# Notes on a minibinder against a bacterial peptidyl-prolyl isomerase

The target is a peptidyl-prolyl cis-trans isomerase from Gammaproteobacteria, possibly only one domain of it. Enzymes of this family speed the cis-trans switch of the peptide bond before proline. All structures and binding effects described here are computed, not measured.

Target sequence: MSGELSCVHEQARVYAHMTLMLDDGSVADSSRANGKPALIELGNESVSAALEQQLLGMKVGDKKTFKLAANDAFGESNPNLIQFMDIQNFPQDIDVSEGAVLAFEQPSGEPMPGIIREVQGHSVKVDFNHPLAGHTVTFEIEVLSIDNPPQTH

Starting binder, 85 residues: QFYLRASSASLYLQEFLRKIKKIEGLSSAIFRRFIRKQSVAFYKFLRELSKEKDEEKKEKLRQEFYKKLEKLLEEVKEEVKKKNQ

The predicted pose of the binder on its target:
């Protein structure tokens, strides 16, 4: 019964349909196309603070559309995350042409995705930015269920 | 220093790239849009994979990712087909 008045609180786990659209009219991602809800976790920095602010107070069944500028969505494109690597550093059995999405590894062992943007001679332009960096993103969200954490005193 | 990590996901992404490049009538705009969708899916997959310790659940995540890529490839084929009609 108390859950009927529940809304999204800090640190909630929210199951929602979510569609991300860019200003060119294209859909960048959609949970509806995948046939299952997205899980959105608040309070663990898995989504931006601005996105969390939009979700706070929403109730099951609420549908909301809002636009976030790049700084509030996936960040601005950072030119320091565009790097030029020697083609000799790539295994010969890897297609390094434009559009290849590859996993790179840092000394920490953490994998880092990179997109091949261009190959000129021996120089491979690799973009390590989030694929939606630099974009204004329109979010369409429909809340399906909310799992709020127990409150502590 | 960055270096490439061989993985089953990396091999599957390479296969996707080969398949999409074989699509006749593929404009650069459609290509770039679907590479972006593929990249979004890969970013999400890697983040979810990094949180998971159970190998059986990791394999489920990989299979979901592979299924997502196949769906994206079909979407590209349909979009190109519509444009050429």
């Amino acid at each position: 019964m108390s859950g009927e008045l529940s809304c999204v609180h800090e640190q909630a786990r929210v199951y929602a349909h979510m569609t991300l659209m860019l200003d060119d009219g294209s859909v960048a991602d959609s949970s509806r196309a995948n046939g299952k809800p997205a899980l959105i976790e608040l309070g663990n920095e898995s989504v931006s603070a601005a996105l969390e602010q939009q979700l706070l107070g929403m109730k099951v069944g609420d549908k909301k559309t809002f636009k976030l500028a790049a700084n509030d969505a996936f960040g601005e494109s950072n030119p320091n995350l565009i790097q030029f690597m020697d083609i000799q550093n790539f295994p010969q059995d890897i297609d390094v042409s434009e559009g290849a999405v590859l996993a790179f590894e840092q000394p920490s062992g953490e994998p880092m995705p990179g997109i091949i943007r261009e190959v000129q001679g021996h120089s491979v332009k690799v973009d390590f930015n989030h694929p939606l960096a630099g974009h204004t993103v329109t979010f369409e969200i429909e809340v399906l269920s909310i799992d709020n954490p127990p409150q502590t005193h | 220093q960055f270096y490439l990590r061989a993985s089953s996901a990396s091999l599957y992404l390479q296969e996707f790239l080969r398949k999409i490049k074989k699509i006749e009538g593929l404009s650069s705009a459609i290509f770039r849009r679907f590479i972006r969708k593929q990249s979004v899916a890969f970013y999400k997959f890697l983040r979810e994979l990094s949180k998971e310790k159970d190998e059986e659940k990791k394999e489920k995540l990989r299979q979901e990712f592979y299924k997502k890529l196949e769906k994206l490839l079909e979407e590209v084929k349909e979009e190109v087909k519509k444009k050429n009609q």

The binder faces a largely nonpolar surface on the target: strand residues V101 to F104, the neighbouring P111 to P113 and I115, and the loop residues F90, P91 and I94. Acidic residues, among them D24, D29, D95, E98 and E105, sit around it. The binder opens with a loop that lies along the target strand at A103 and E105. Its first two helices supply most of the remaining contacts, and helix 3 touches only the edge, near A33, N34 and K36.

Each step edits the best design so far, which at first is the starting binder.

## 1. F42R

F42, on helix 2 of the binder, lies against V101, A103 and P113 of the target. The edit replaces its aromatic ring with a long, charged side chain. The result is a far poorer predicted binder, and the starting design stays in place. R42 keeps V101, with a side-chain hydrogen bond to that residue's backbone, but loses A103 and P113. A likely reason is that a positive charge fits poorly in a nonpolar patch.

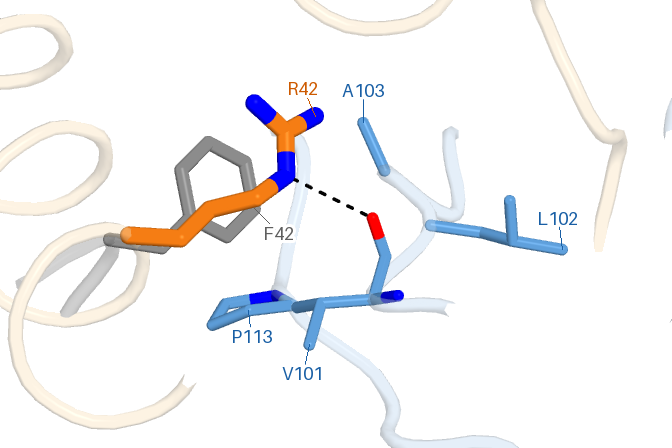
Close-up of F42R, with the old side chain in gray, the new one in orange and target residues V101, L102, A103 and P113 in blue. Each close-up shows one of several predicted models, with close polar atoms joined by dashes; the discussion ignores those that don't recur across predictions.

## 2. R33H/R36H/L46Y

These three positions are on helix 2. R33 rests on S26; R36 touches L22 and L132, pairs with D24 and hydrogen-bonds to S26; L46 touches P113. Computed binding goes down sharply with the edits, which are not kept. H33 still meets S26, H36 touches L22 and A28 without the D24 salt bridge, and Y46 reaches Q106, P111, M112 and P113. The lost charge pairing at position 36 may contribute, but the three effects cannot be separated.

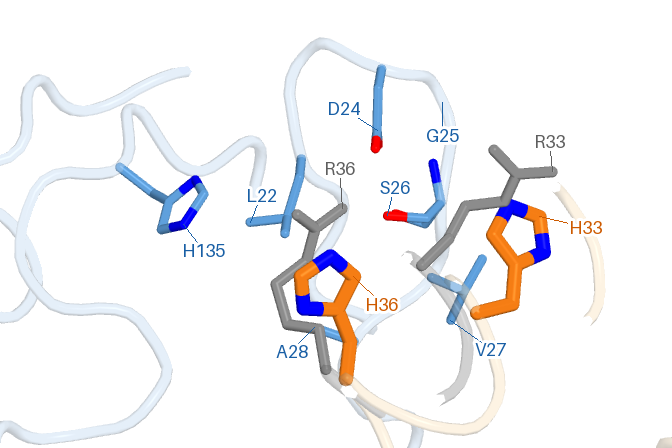
Close-up of R36H and R33H, with target residues L22, D24, G25, S26, V27, A28 and H135.

## 3. F2Q/K21S/Q38F

F2, in the opening loop, sits among F104, Q106, M112 and F128. K21, on helix 1, pairs with D95 and hydrogen-bonds to S97, while Q38, on helix 2, only grazes G99 and V101. The triple edit is predicted to impair binding severely, so the starting design remains the best. Q2 has little more than a light touch on Q83, S21 has no steady partner, and F38 rests on V101. The whole binder also shifts, which blurs the comparison, though losing an aromatic anchor and a salt bridge together is a plausible cause.

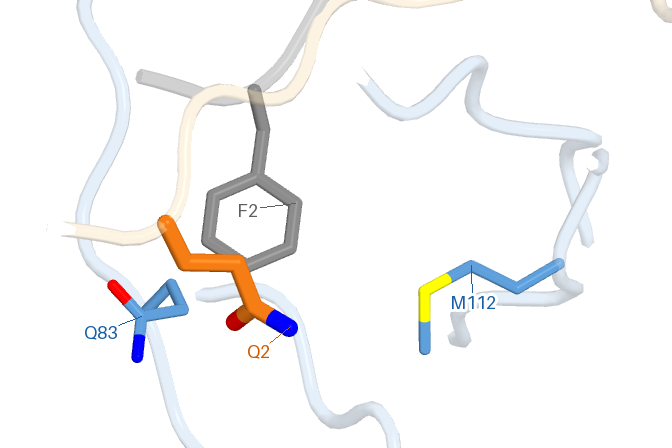
Close-up of F2Q, the old binder laid onto the new pose, with target residues Q83 and M112.

## 4. R5I/Q14K/F31K

R5, in the loop, shares a backbone-to-backbone hydrogen bond with A103 and a salt bridge with E105. Q14, on helix 1, touches I94, D95 and L102, and its side chain hydrogen-bonds to the backbone of D95. F31, on helix 2, covers E98 and G99. The combination is a far poorer predicted binder and is dropped. I5 keeps the backbone bond and touches F104, E105 and P111; K14 bonds to the backbone of D93 instead; K31 has no steady contact. The contact lost at 14 and 31 may explain the drop, but this step alone cannot assign it.

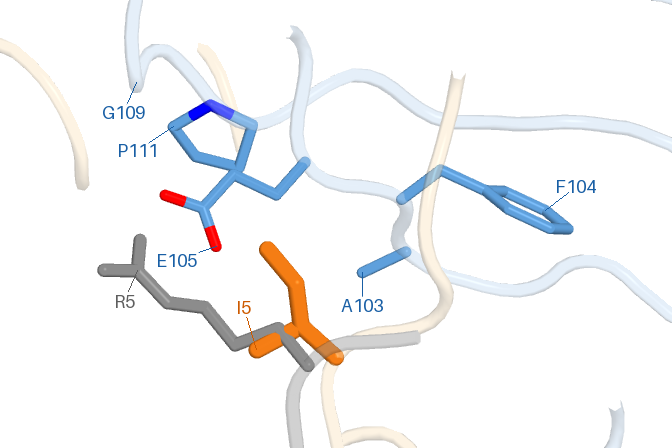
Close-up of R5I in this combination, with target residues A103, F104, E105, G109 and P111.

## 5. R47L

R47, towards the end of helix 2, touches S46, and its side chain hydrogen-bonds to that residue's backbone. Replacing it with leucine leaves computed binding about where it was, and the edit is not adopted. L47 has no steady contact with the target, which suggests that the arginine's bond contributes little here.

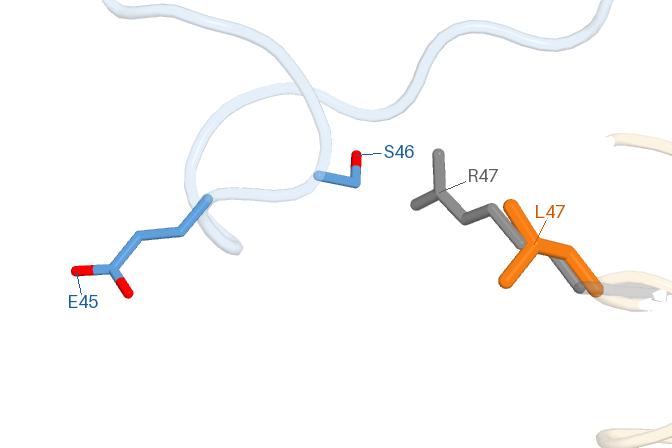
Close-up of R47L, with target residues E45 and S46.

## 6. R5I

Here the loop edit from step 4 is made alone. R5 brings the backbone bond with A103 and the salt bridge with E105. The edit is predicted to improve binding, and R5I is carried forward. I5 keeps the backbone bond and lies against A103, F104 and E105. A nonpolar side chain probably suits A103 and F104 well enough to outweigh the lost salt bridge. The drop in step 4 therefore points to Q14K, F31K or the two together.

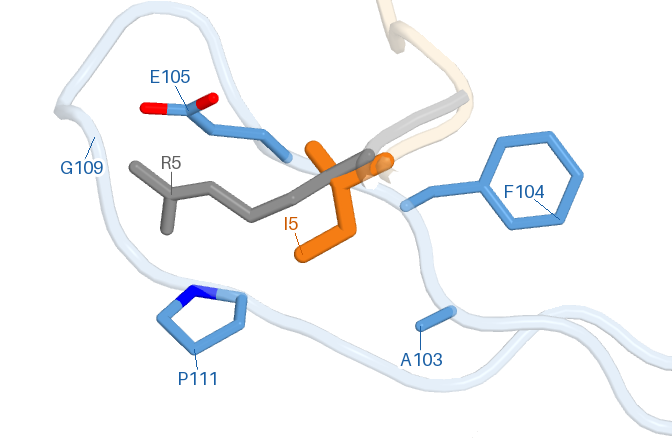
Close-up of R5I made alone, with target residues A103, F104, E105, G109 and P111.

## 7. Q1S/L17H/F42L

Q1 lightly brushes E105, Q106 and P107. L17, on helix 1, touches D95 and A100, and F42 covers V101, A103 and P113. With all three changed, the design is a better predicted binder, and the edits join R5I in the best design so far. S1 brushes the same residues. H17 touches D95, G99 and A100 and hydrogen-bonds to S97, while L42 keeps A103 and P113. A polar histidine plausibly suits D95 and S97 better than leucine does, though no single edit can be credited.

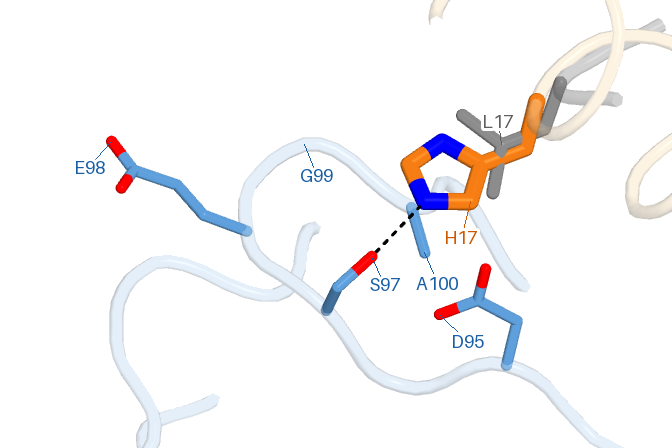
Close-up of L17H, with target residues D95, S97, E98, G99 and A100.

## 8. F2L/F31I/S39G

F2 now touches Q83, F104, Q106, M112 and F128; F31 rests on G99, and S39, on helix 2, on I115 and P131. Computed binding goes down with this set, and the best design so far is unchanged. L2 only skims E105, Q106 and P107, I31 has no steady contact, and G39 is left with faint touches on V101 and P131. All three side chains are smaller than those they replace, so lost contact is the likely cause, with the shares unknown.

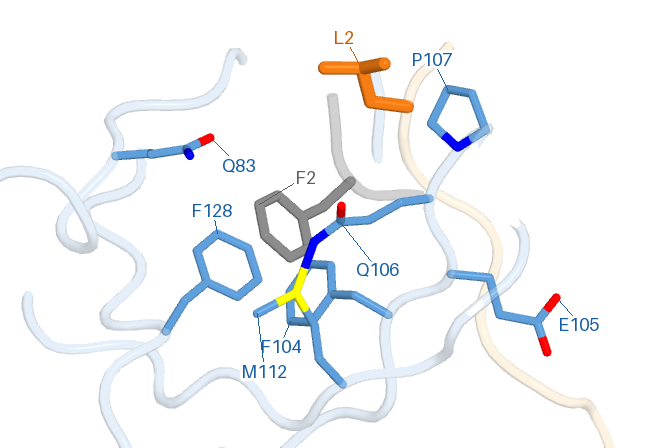
Close-up of F2L in this combination, with target residues Q83, F104, E105, Q106, P107, M112 and F128.

## 9. Q14H/Q38M

Q14 touches I94, D95 and L102, with its side-chain bond to the backbone of D95, and Q38 lies on V101. The pair is predicted to impair binding by a wide margin and is not kept. H14 bonds to the backbones of D93 and D95 but no longer touches L102, and M38 has no steady contact. The missing contacts with L102 and V101 may matter, but the edits are not tested apart.

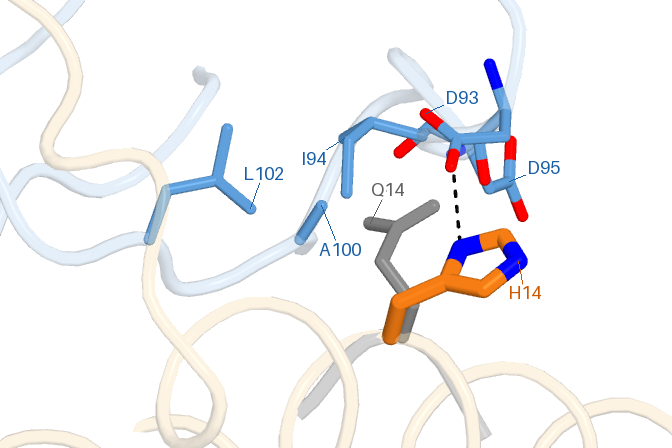
Close-up of Q14H, with target residues D93, I94, D95, A100 and L102.

## 10. V40Y

V40, on helix 2, touches D29, P131 and L132. With tyrosine in its place, predicted binding is essentially unchanged, and valine is retained. Y40 keeps all three neighbours and adds H130. The larger ring seems to be tolerated here without the extra contact bringing a benefit.

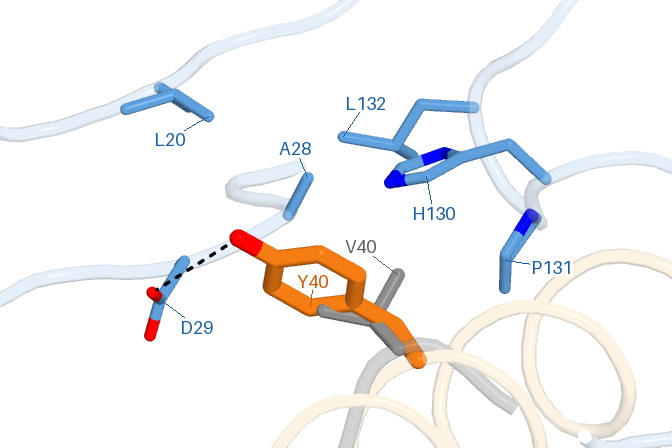
Close-up of V40Y, with target residues L20, A28, D29, H130, P131 and L132.

## 11. R33V/I35M/L46M

On helix 2, R33 rests on S26, I35 on G99 and I115, and L46 on A103, P111 and M112. The triple edit is a far poorer predicted binder, and none of it is carried forward. V33 and M46 touch the same residues as before, whereas M35 only grazes G99, A100 and V101. The weakened contact at position 35 is the clearest candidate, not a proven cause.

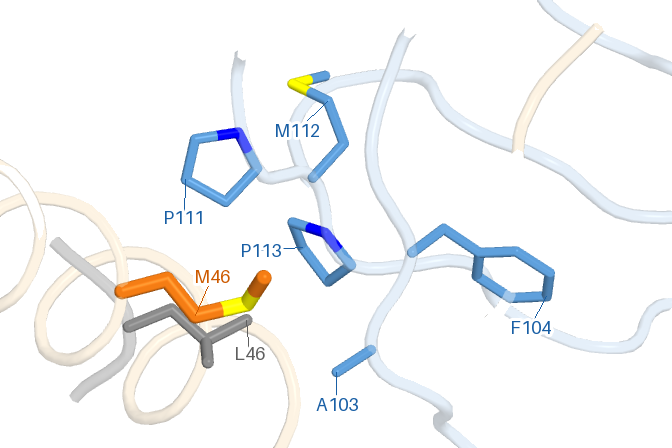
Close-up of L46M, with target residues A103, F104, P111, M112 and P113.

## 12. F2L/R18H/R47L

F2 has the aromatic and nonpolar surroundings described in step 8. R18, on helix 1, has no steady contact, and R47 only brushes S46. Together the edits make a poorer predicted binder, so the best design so far stands. L2 is reduced to light touches, H18 gains a hydrogen bond to D95, and L47 has no steady contact. I5 also loses its backbone bond with A103. The smaller side chain at position 2 may hold the loop less well, though the edits remain entangled.

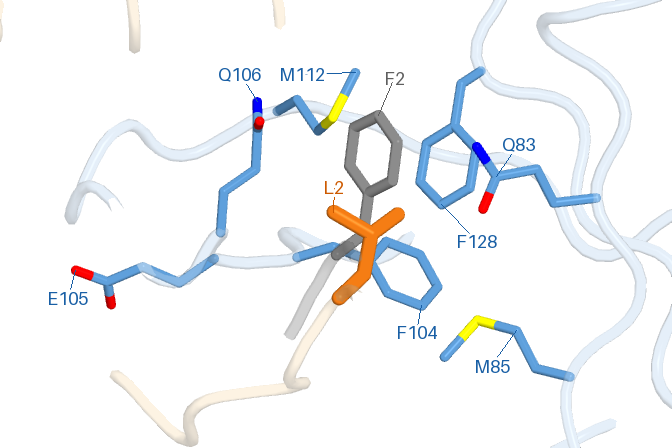
Close-up of F2L in this combination, with target residues Q83, M85, F104, E105, Q106, M112 and F128.

## 13. L42G

L42 touches A103 and P113. Cutting it back to glycine sends computed binding down steeply, and leucine stays. G42 has no steady contact, and nearby contacts from L13, H17 and I35 are lost too. Glycine has no side chain to fill the nonpolar patch, which probably explains much of the fall.

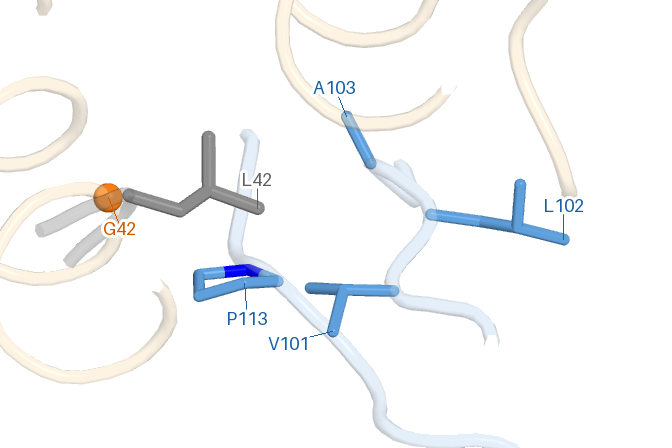
Close-up of L42G, with target residues V101, L102, A103 and P113.

## 14. I35Y/Y43E/K44P

I35 touches G99 and I115, Y43 touches P113 and H130, and K44 forms a salt bridge with D29. Changing all three is predicted to impair binding greatly, and the edits are discarded. Y35 keeps both neighbours, E43 keeps only P113, and P44 has no steady contact. R36 also loses its bonds to D24 and S26. Proline tends to disrupt helices, so K44P may be a large part of this, but the step does not isolate it.

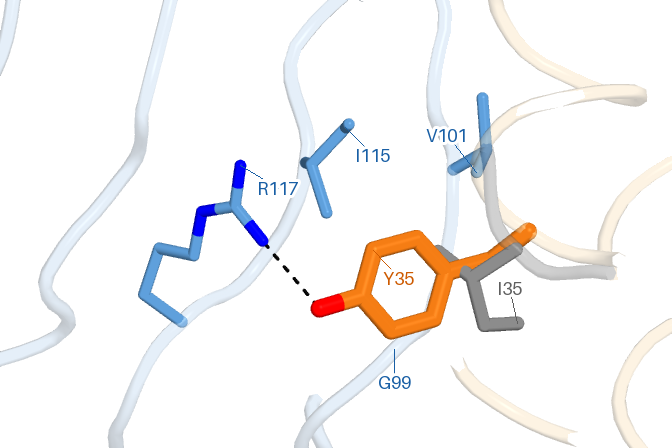
Close-up of I35Y, with target residues G99, V101, I115 and R117.

## 15. S10L/S50H

S10, on helix 1, and S50, at the far end of helix 2, have no steady contact with the target. With both replaced, computed binding goes up, and the pair is added to the best design so far. L10 now lies against I94 and H50 against P111. Larger side chains probably help by covering nonpolar surface that serine leaves open, although the two contributions are not separated.

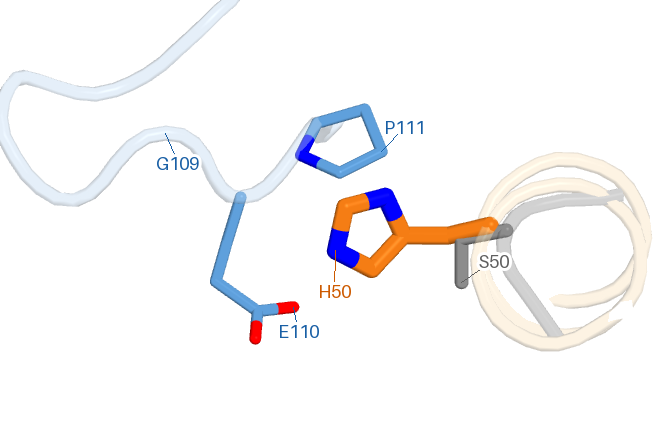
Close-up of S50H, with target residues G109, E110 and P111.

## 16. Q38Y

Q38 rests on V101. Tyrosine at this position gives a far poorer predicted binder, and glutamine stays. Y38 still touches V101, while L42 loses A103. These modest changes do not explain so large a drop; crowding by the bulkier ring is only a possibility.

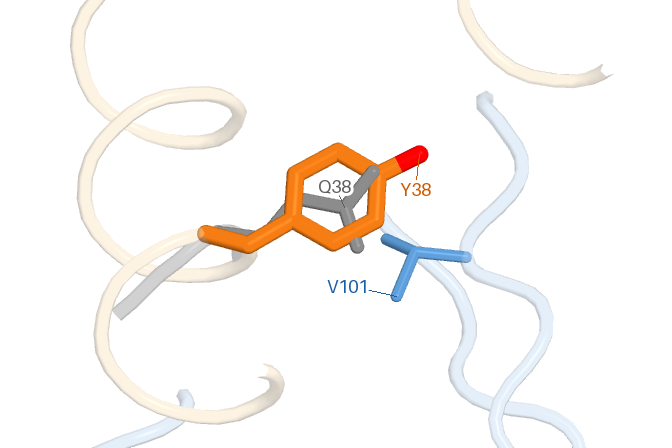
Close-up of Q38Y, with target residue V101.

## The final design

The best design overall is the one reached at step 15, carrying Q1S, R5I, S10L, L17H, F42L and S50H. It is a far better predicted binder than the start, and its modelled interface is a confident one.

Final binder: SFYLIASSALLYLQEFHRKIKKIEGLSSAIFRRFIRKQSVALYKFLRELHKEKDEEKKEKLRQEFYKKLEKLLEEVKEEVKKKNQ

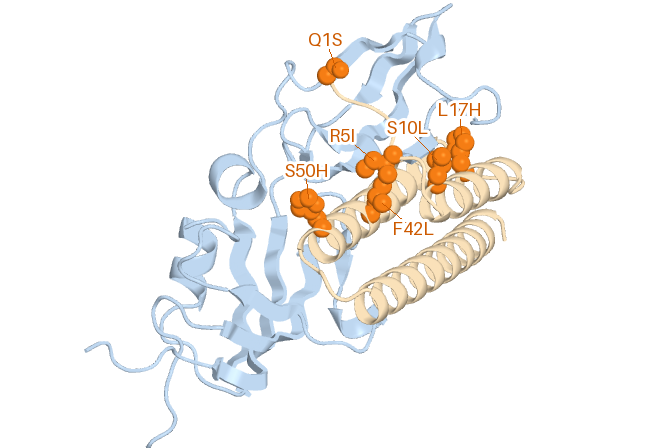
The whole final complex, target in pale blue and binder in pale orange, with the side chains that differ from the start as orange spheres.

## What this target wants from a binder

The predictions favor a nonpolar core ringed by polar and charged contacts. Position 42 is the clearest case: it calls for a nonpolar side chain against A103 and P113, since arginine and glycine each fail alone. Leucine appears in an improved combination, but its advantage over phenylalanine is not isolated. Position 5 favors isoleucine over arginine, with its backbone bond to A103 kept.

Phenylalanine at position 2 looks valuable beside F104 and F128, since every set that replaces it does worse, though always alongside other edits. With the same caution, isoleucine at 35 and leucine at 46 are best left alone. Leucine at 10 and histidine at 50 are worth keeping as a pair.

Around this core, polar partners suit the target's acidic residues and loops: H17 and K21 near D95 and S97, R36 at D24, and K44 at D29. Q14 is best kept, since both sets that change it without a gain elsewhere to offset them fall far. Q38 should also stay, as tyrosine fails there even alone. Positions 40 and 47 look more tolerant. The main things to avoid are charge or an empty space at position 42, bulk at position 38, and proline within helix 2, the last being a caution from a combined edit.